# A minibinder against a bacterial phosphotyrosine protein phosphatase

The surface that the binder covers on this bacterial phosphotyrosine protein phosphatase consists mostly of loops, with a helical stretch alongside. It is rich in arginine and lysine, and also carries a pair of aspartates, a tryptophan and a valine.

Target sequence: MTNVLFVCSRNRWRSPTAERIYRGKAGLNVRSAGTSKVAVHPLTADDVAWSDVIILMEDKHKSRMTAAFPDGIRYKDIHVLGIPDDYRFMQPELVEELTQAIDAILFPQE

Starting binder, 93 residues: SLRERIKEAKKNPEKVTVEEVRFLVEFLMAEARYAAEKSGNKEAVKEMEELGKLIEKLFKELESAKNMSEQERIEIVDDILDLLGELLVEIEQ

Structure prediction before any mutation:
Amino acid sequence: MTNVLFVCSRNRWRSPTAERIYRGKAGLNVRSAGTSKVAVHPLTADDVAWSDVIILMEDKHKSRMTAAFPDGIRYKDIHVLGIPDDYRFMQPELVEELTQAIDAILFPQE
Amino acid sequence: SLRERIKEAKKNPEKVTVEEVRFLVEFLMAEARYAAEKSGNKEAVKEMEELGKLIEKLFKELESAKNMSEQERIEIVDDILDLLGELLVEIEQ
Repeated sequence: MTNVLFVCSRNRWRSPTAERIYRGKAGLNVRSAGTSKVAVHPLTADDVAWSDVIILMEDKHKSRMTAAFPDGIRYKDIHVLGIPDDYRFMQPELVEELTQAIDAILFPQE
Repeated sequence: SLRERIKEAKKNPEKVTVEEVRFLVEFLMAEARYAAEKSGNKEAVKEMEELGKLIEKLFKELESAKNMSEQERIEIVDDILDLLGELLVEIEQ
């Protein structure tokens, strides 16, 4: 089982969409969180410790995570997708873009 | 458009002044109150009210901070801009 953590700012649209897409996928446990203190689920040290792979939507999210948990992220497998905050929860264009990018990370050559 | 102003501001939150944040907050909160009074969409009205509380909380922190570092200021501005973008989506519902 691979523990995958999806991270954006508010944990309202992008990261929960990724979580929904990959929920129930064989071999994966998934969570989502936000870097903002006012996120739906603010990112915690436990989330970082739990994760094997961290997938963030933008570079600014990686910067905020690294500043908050420098020791916790030292040896984590970290990826930044570069997906802007232009989408609502489960919007089809977002689902397609997330699926394409995340499959390339988690299931290379499928 | 206001959506484009918010989007542009989010690219460089370090360049956004407190006065500019105040303008956007005051304007969008007024638009949200008007939209809530006219809305038949109870879910959107509830979301607007919750967003409004968070926006006011963060904006008061931004205005009142005497010892806030530049990085802390940038992060609060960025968080407020995220909330404003979400509020605009709810207003348009």

Every structure and every effect on binding described here comes from computation, not from a laboratory test.

The binder meets the target mainly through helix 4, with additional contacts from helices 1 and 3. Each candidate carries one or more swaps in the binder and is compared with the running best, initially the starting design.

## Leu83→Glu and Glu86→Tyr

For this candidate, the predicted result is a large loss of binding relative to the running best. Both swaps lie in helix 4. Glu83 gains a salt bridge to target Arg10 but gives up leucine's contact with target Val38. Tyr86 still rests against target Arg10 and Trp13 but, being neutral, loses the salt bridges to Arg10 and Arg12.

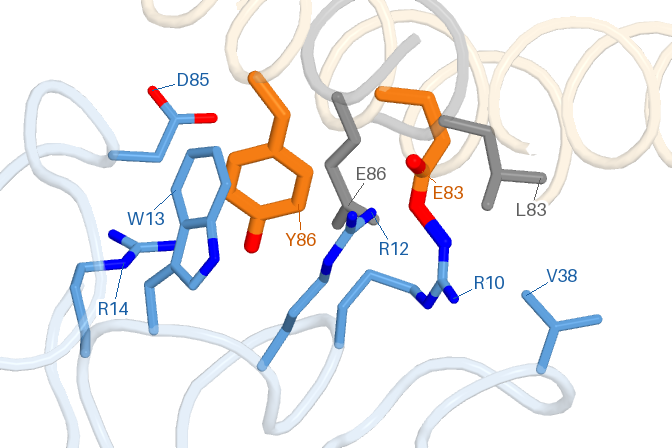
Leu83→Glu and Glu86→Tyr near target Arg10, Arg12, Trp13 and Val38, with old side chains gray, new ones orange and target residues blue. Only one of the repeated predictions is pictured each time, with dashes for its possible hydrogen bonds; the text goes by what most predictions agree on, which may be fewer bonds.

## Leu54→Pro, Asp79→Ser and Glu86→Asp

The modelled interaction with the target suffers badly, and no reliable pose emerges. Proline may distort helix 3 where Leu54 met target Val38, serine removes a charge facing target Arg64, and aspartate shortens the reach toward target Arg10 and Arg12. Any of these could be responsible.

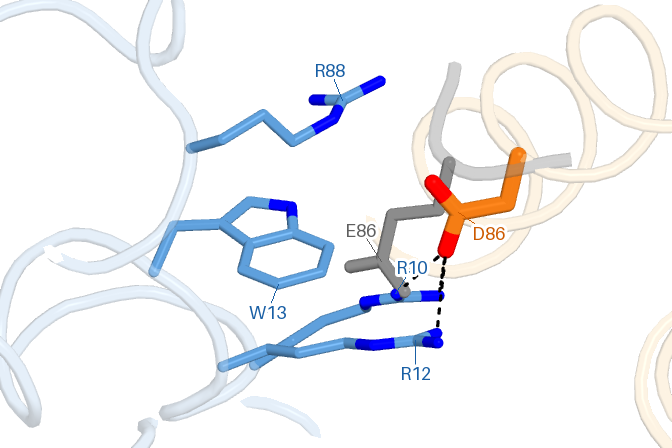
Glu86→Asp beside target Arg10, Arg12, Trp13 and Arg88.

## Leu83→Met and Glu86→Val

The computed verdict on this pair is strongly destabilizing for binding, with no dependable placement on the target. Methionine keeps position 83 hydrophobic, whereas valine at 86 cannot form salt bridges with the target's arginines. Lost charge is a plausible cause, though the swaps are not separated.

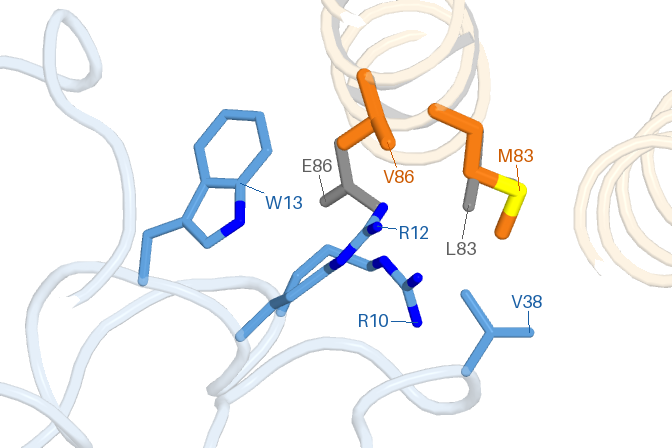
Leu83→Met and Glu86→Val, laid onto the earlier design's pose, near target Arg10, Arg12, Trp13 and Val38.

## Lys7→Leu and Asp78→Tyr

This candidate is predicted to bind far worse. Leu7 in helix 1 only grazes target Asp86, with which lysine formed a salt bridge. Tyr78 in helix 4 still lies against target Lys60 but no longer balances its charge. A new backbone hydrogen bond between binder Lys11 and Lys60 apparently does not compensate.

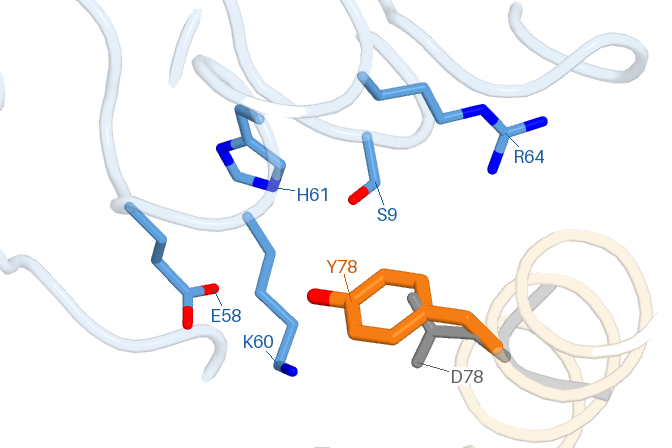
Asp78→Tyr among target Glu58, Lys60, His61 and Arg64.

## Glu75→Tyr and Glu90→Ile

Together, these helix 4 swaps are predicted to enhance affinity. Tyr75 lies against target Arg64, as glutamate did, offering a ring that can suit arginine's flat guanidinium group. Ile90 trades a salt bridge with target Arg12 for hydrophobic contact with target Trp13. Binder Glu47 also gains a salt bridge to target Arg88. Neither swap can be credited alone, and both carry forward in the new running best.

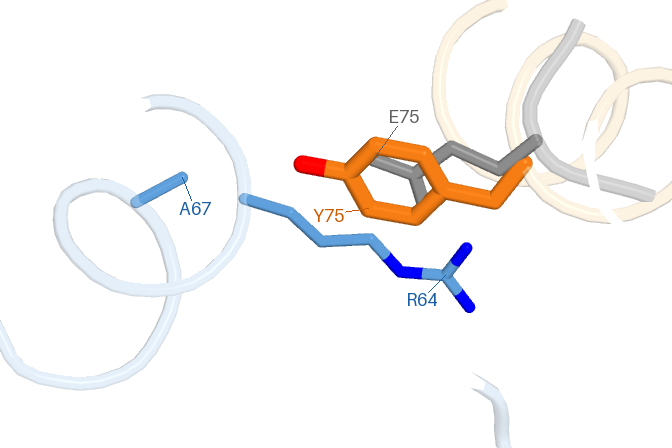
Glu75→Tyr beside target Arg64 and Ala67.

## Glu47→Arg and Leu54→Ile

Computed binding shows a large loss relative to the running best. In helix 3, Glu47 pairs with target Arg12 and Arg88, whereas Arg47 brings positive charge close to target Arg10 and Arg12. Repulsion probably outweighs the closer fit of Ile54 against target Val38.

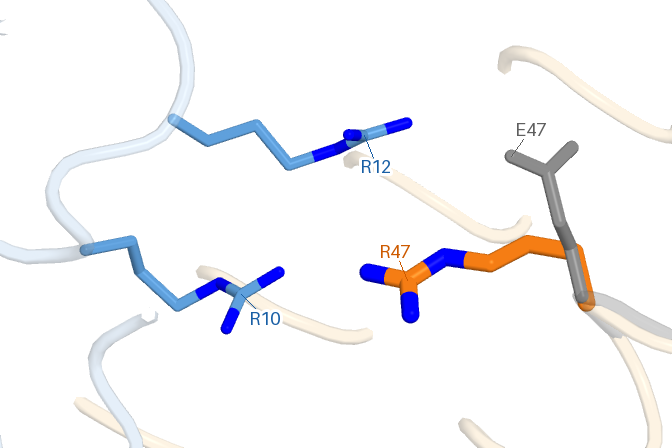
Glu47→Arg near target Arg10 and Arg12, with the old binder laid onto the new pose.

## Lys7→Arg, Leu54→Gln and Asp78→Ala

The predicted interaction suffers. Arg7 forms a salt bridge with target Asp86, and Gln54 merely brushes target Arg10 and Val38, as leucine does. Ala78, however, loses both packing and charge pairing with target Lys60. That is the likeliest cost, since the earlier candidate lacking Asp78 also falls back, though neither isolates it.

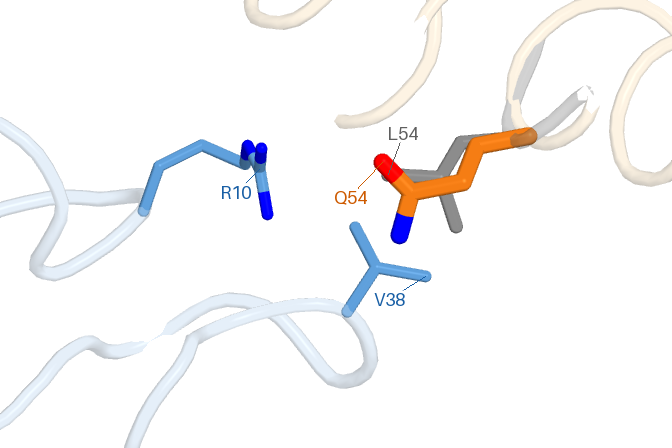
Leu54→Gln beside target Arg10 and Val38.

## Glu86→Tyr

On its own, this swap is modelled as strongly destabilizing for binding. Tyrosine keeps contact with target Trp13 but loses the packing and salt bridge with target Arg10, and binder Ile90 slips off Trp13. The charge pairing appears to be worth more than relief from repulsion by nearby target Asp85.

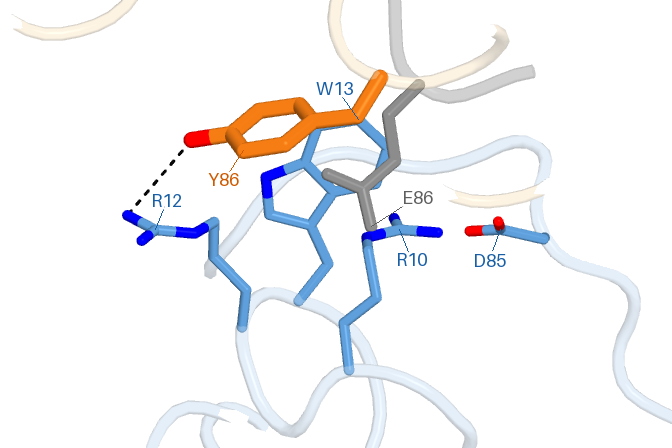
Glu86→Tyr near target Arg10, Arg12, Trp13 and Asp85.

## Glu47→Pro

The candidate is expected to bind much worse. Proline scarcely reaches target Arg12, and the salt bridges to Arg12 and Arg88 disappear. It may also disturb helix 3, but the lost carboxylate is what this result shares with Glu47→Arg.

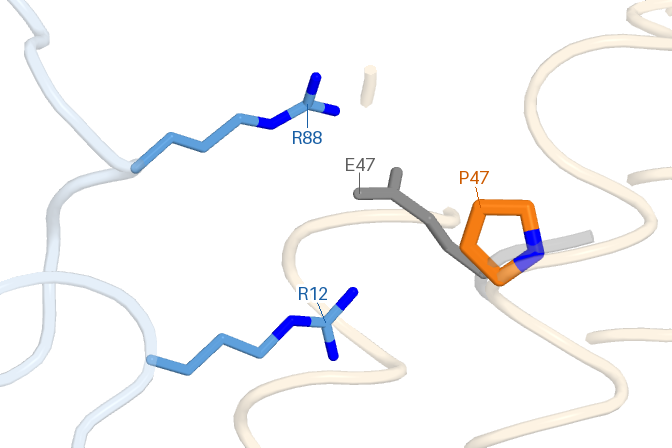
Glu47→Pro beside target Arg12 and Arg88.

## Asp79→Gln and Glu86→Met

The prediction marks this pair as sharply affinity-lowering and yields no trustworthy pose. Both swaps neutralize helix 4 acids, one paired with target Arg64 and the other with target Arg10. Methionine has roughly glutamate's length but none of its charge.

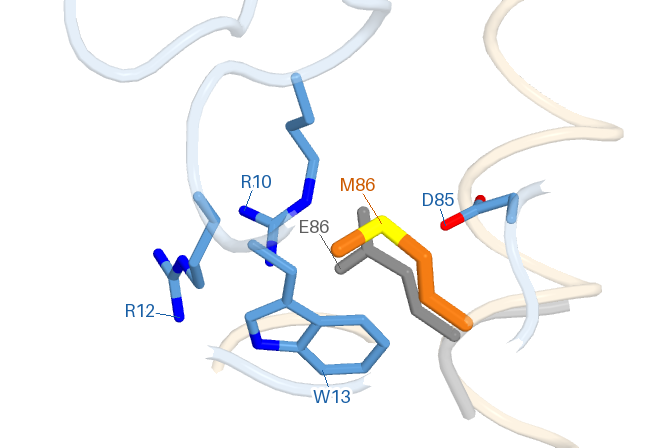
Glu86→Met near target Arg10, Arg12, Trp13 and Asp85.

## Asp79→Asn

The predicted outcome is a large loss against the running best, and the binder finds no convincing position. Asp79 hydrogen-bonds to target Ser36 and forms a salt bridge with target Arg64. Asparagine has almost the same shape, so the negative charge itself seems necessary, consistent with the serine and glutamine candidates.

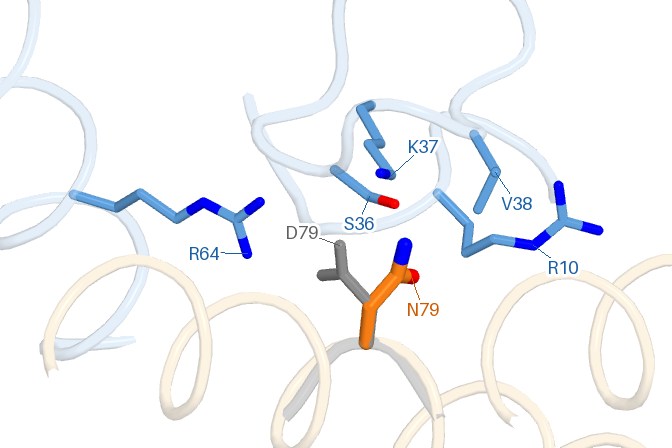
Asp79→Asn, laid onto the earlier design's pose, near target Ser36, Lys37, Val38 and Arg64.

## Lys7→His

The modelled interaction is essentially unaffected. In the running best, Lys7 has only marginal contact with target Asp86, and histidine has no lasting contact, so there seems little to lose. The swap is not kept.

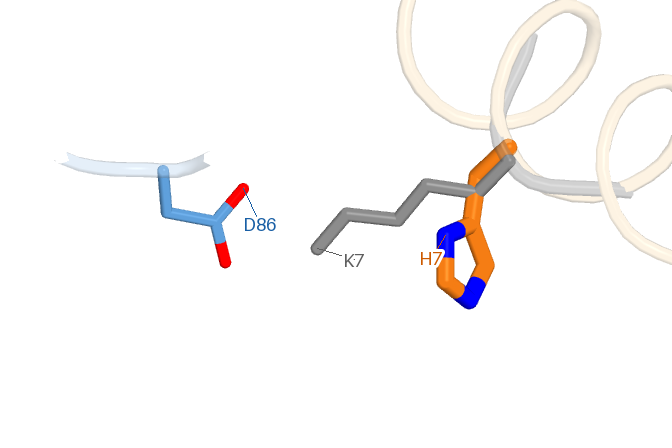
Lys7→His near target Asp86.

## Val89→Ala

This swap is computed to destabilize binding. Val89, late in helix 4, nestles against target Trp13 and Arg88. Alanine makes a backbone hydrogen bond to Arg88 but is probably too small to preserve that packing. Binder Glu47 also loses its salt bridge to Arg88.

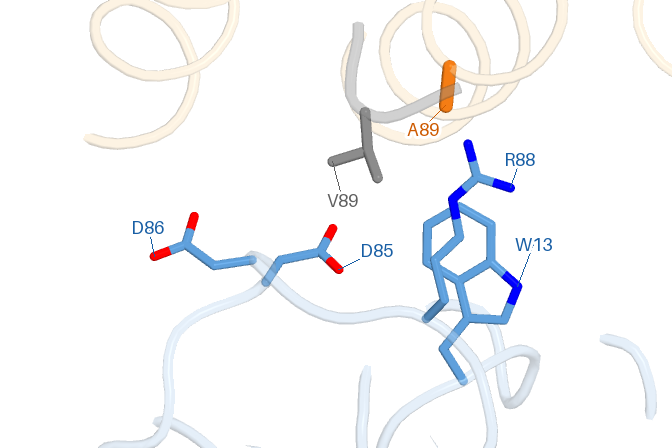
Val89→Ala among target Trp13, Asp85, Asp86 and Arg88.

## Glu8→Arg, Glu50→Lys and Tyr75→Phe

This candidate is predicted to bind far worse. Positions 8 and 50 make no steady target contact before or after, and Phe75 still meets target Arg64, although binder Ile90 leaves target Trp13. These contacts hardly explain so large a loss. Reversing two negative charges near an arginine-rich surface may contribute.

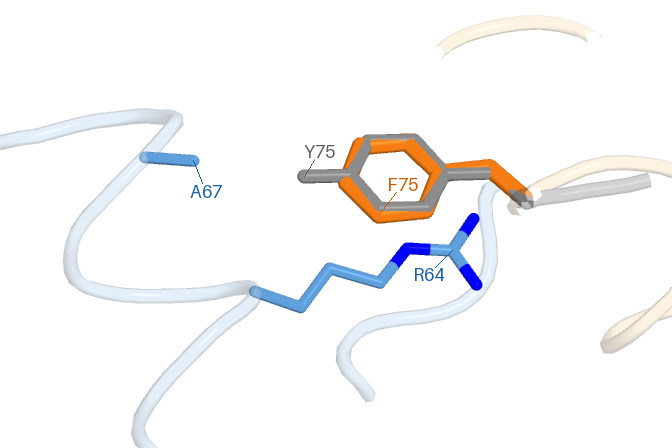
Tyr75→Phe beside target Arg64 and Ala67.

## Arg3→Lys, Asp82→Trp and Glu86→Asp

These swaps are together predicted to lower affinity greatly, leaving the pose uncertain. Binder Arg3 only skims target Asp86, but Asp82 in helix 4 bonds to target Ser9 and Lys60, a polar setting probably ill suited to bulky tryptophan. Shortening Glu86 may add to the damage.

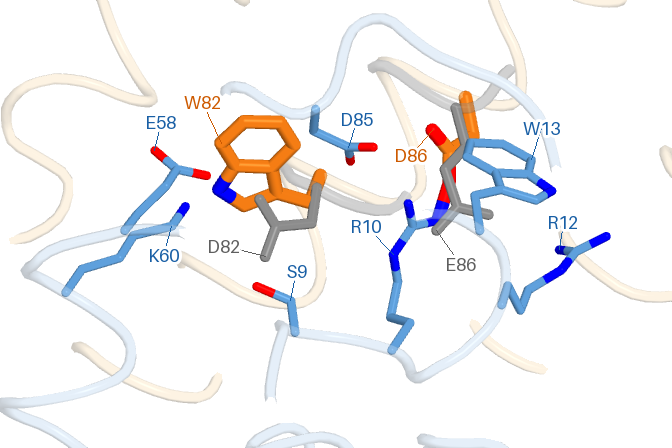
Asp82→Trp and Glu86→Asp near target Ser9, Arg10, Arg12, Lys60 and Asp85.

## Val89→Ile

Predicted binding shows a gain over the running best. Isoleucine keeps valine's contacts with target Trp13 and Arg88 and extends to target Asp86. Set beside the alanine result, this suggests that a larger aliphatic side chain fills the site better. Ile89 carries forward.

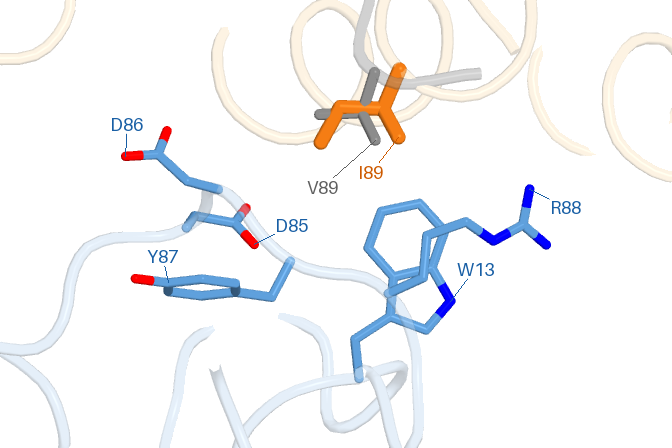
Val89→Ile among target Trp13, Asp86, Tyr87 and Arg88.

## Phe23→Lys, Leu51→Thr and Gly85→Thr

The computed interaction benefits. In helix 3, Thr51 hydrogen-bonds to target Arg12, where leucine only grazed target Arg10, and binder Glu86 regains its salt bridge to Arg12. Thr85 in helix 4 lightly touches target Asp85, while position 23 in helix 2 stays out of steady contact. Better polar pairing around Arg12 may explain the gain, but no swap is isolated. All three are kept.

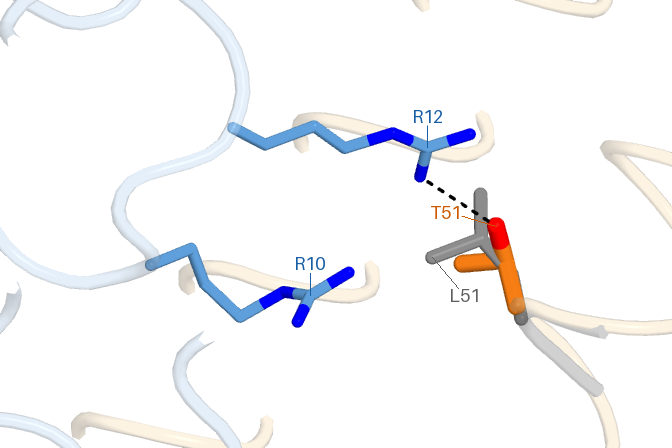
Leu51→Thr beside target Arg10 and Arg12.

## The resulting design

The best design overall combines Phe23→Lys, Leu51→Thr, Glu75→Tyr, Gly85→Thr, Val89→Ile and Glu90→Ile. It is predicted to bind far better than the start, with a confidently modelled interface.

Final sequence: SLRERIKEAKKNPEKVTVEEVRKLVEFLMAEARYAAEKSGNKEAVKEMEETGKLIEKLFKELESAKNMSEQERIYIVDDILDLLTELLIIIEQ

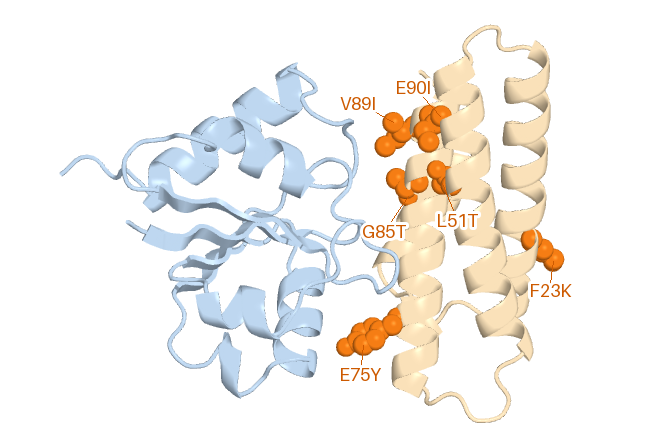
The whole final complex, with the target pale blue, the binder pale orange and side chains that differ from the start as orange spheres.

## What this target wants from a binder

The predictions favor acids facing the target's positive charges. The firmest evidence is for binder Asp79 at target Ser36 and Arg64, binder Glu86 at target Arg10 and Arg12, and binder Glu47 at target Arg12 and Arg88. Binder Asp78 and Asp82, both pairing with target Lys60, also seem worth keeping, though they are only changed alongside other positions.

Around these charges, the predictions favor isoleucine at binder position 89, against target Trp13. Binder Ile90 at Trp13, Tyr75 at target Arg64 and Thr51 at target Arg12 are supported only in combination with other swaps. Binder leucines 54 and 58 cover target Val38 in the final model, while position 7 appears tolerant.

The predictions argue against neutralizing the key acids, even with a similarly shaped amide, and against shrinking position 89. Positive charge facing the target's arginines, proline in helix 3 and bulk at position 82 also look best avoided.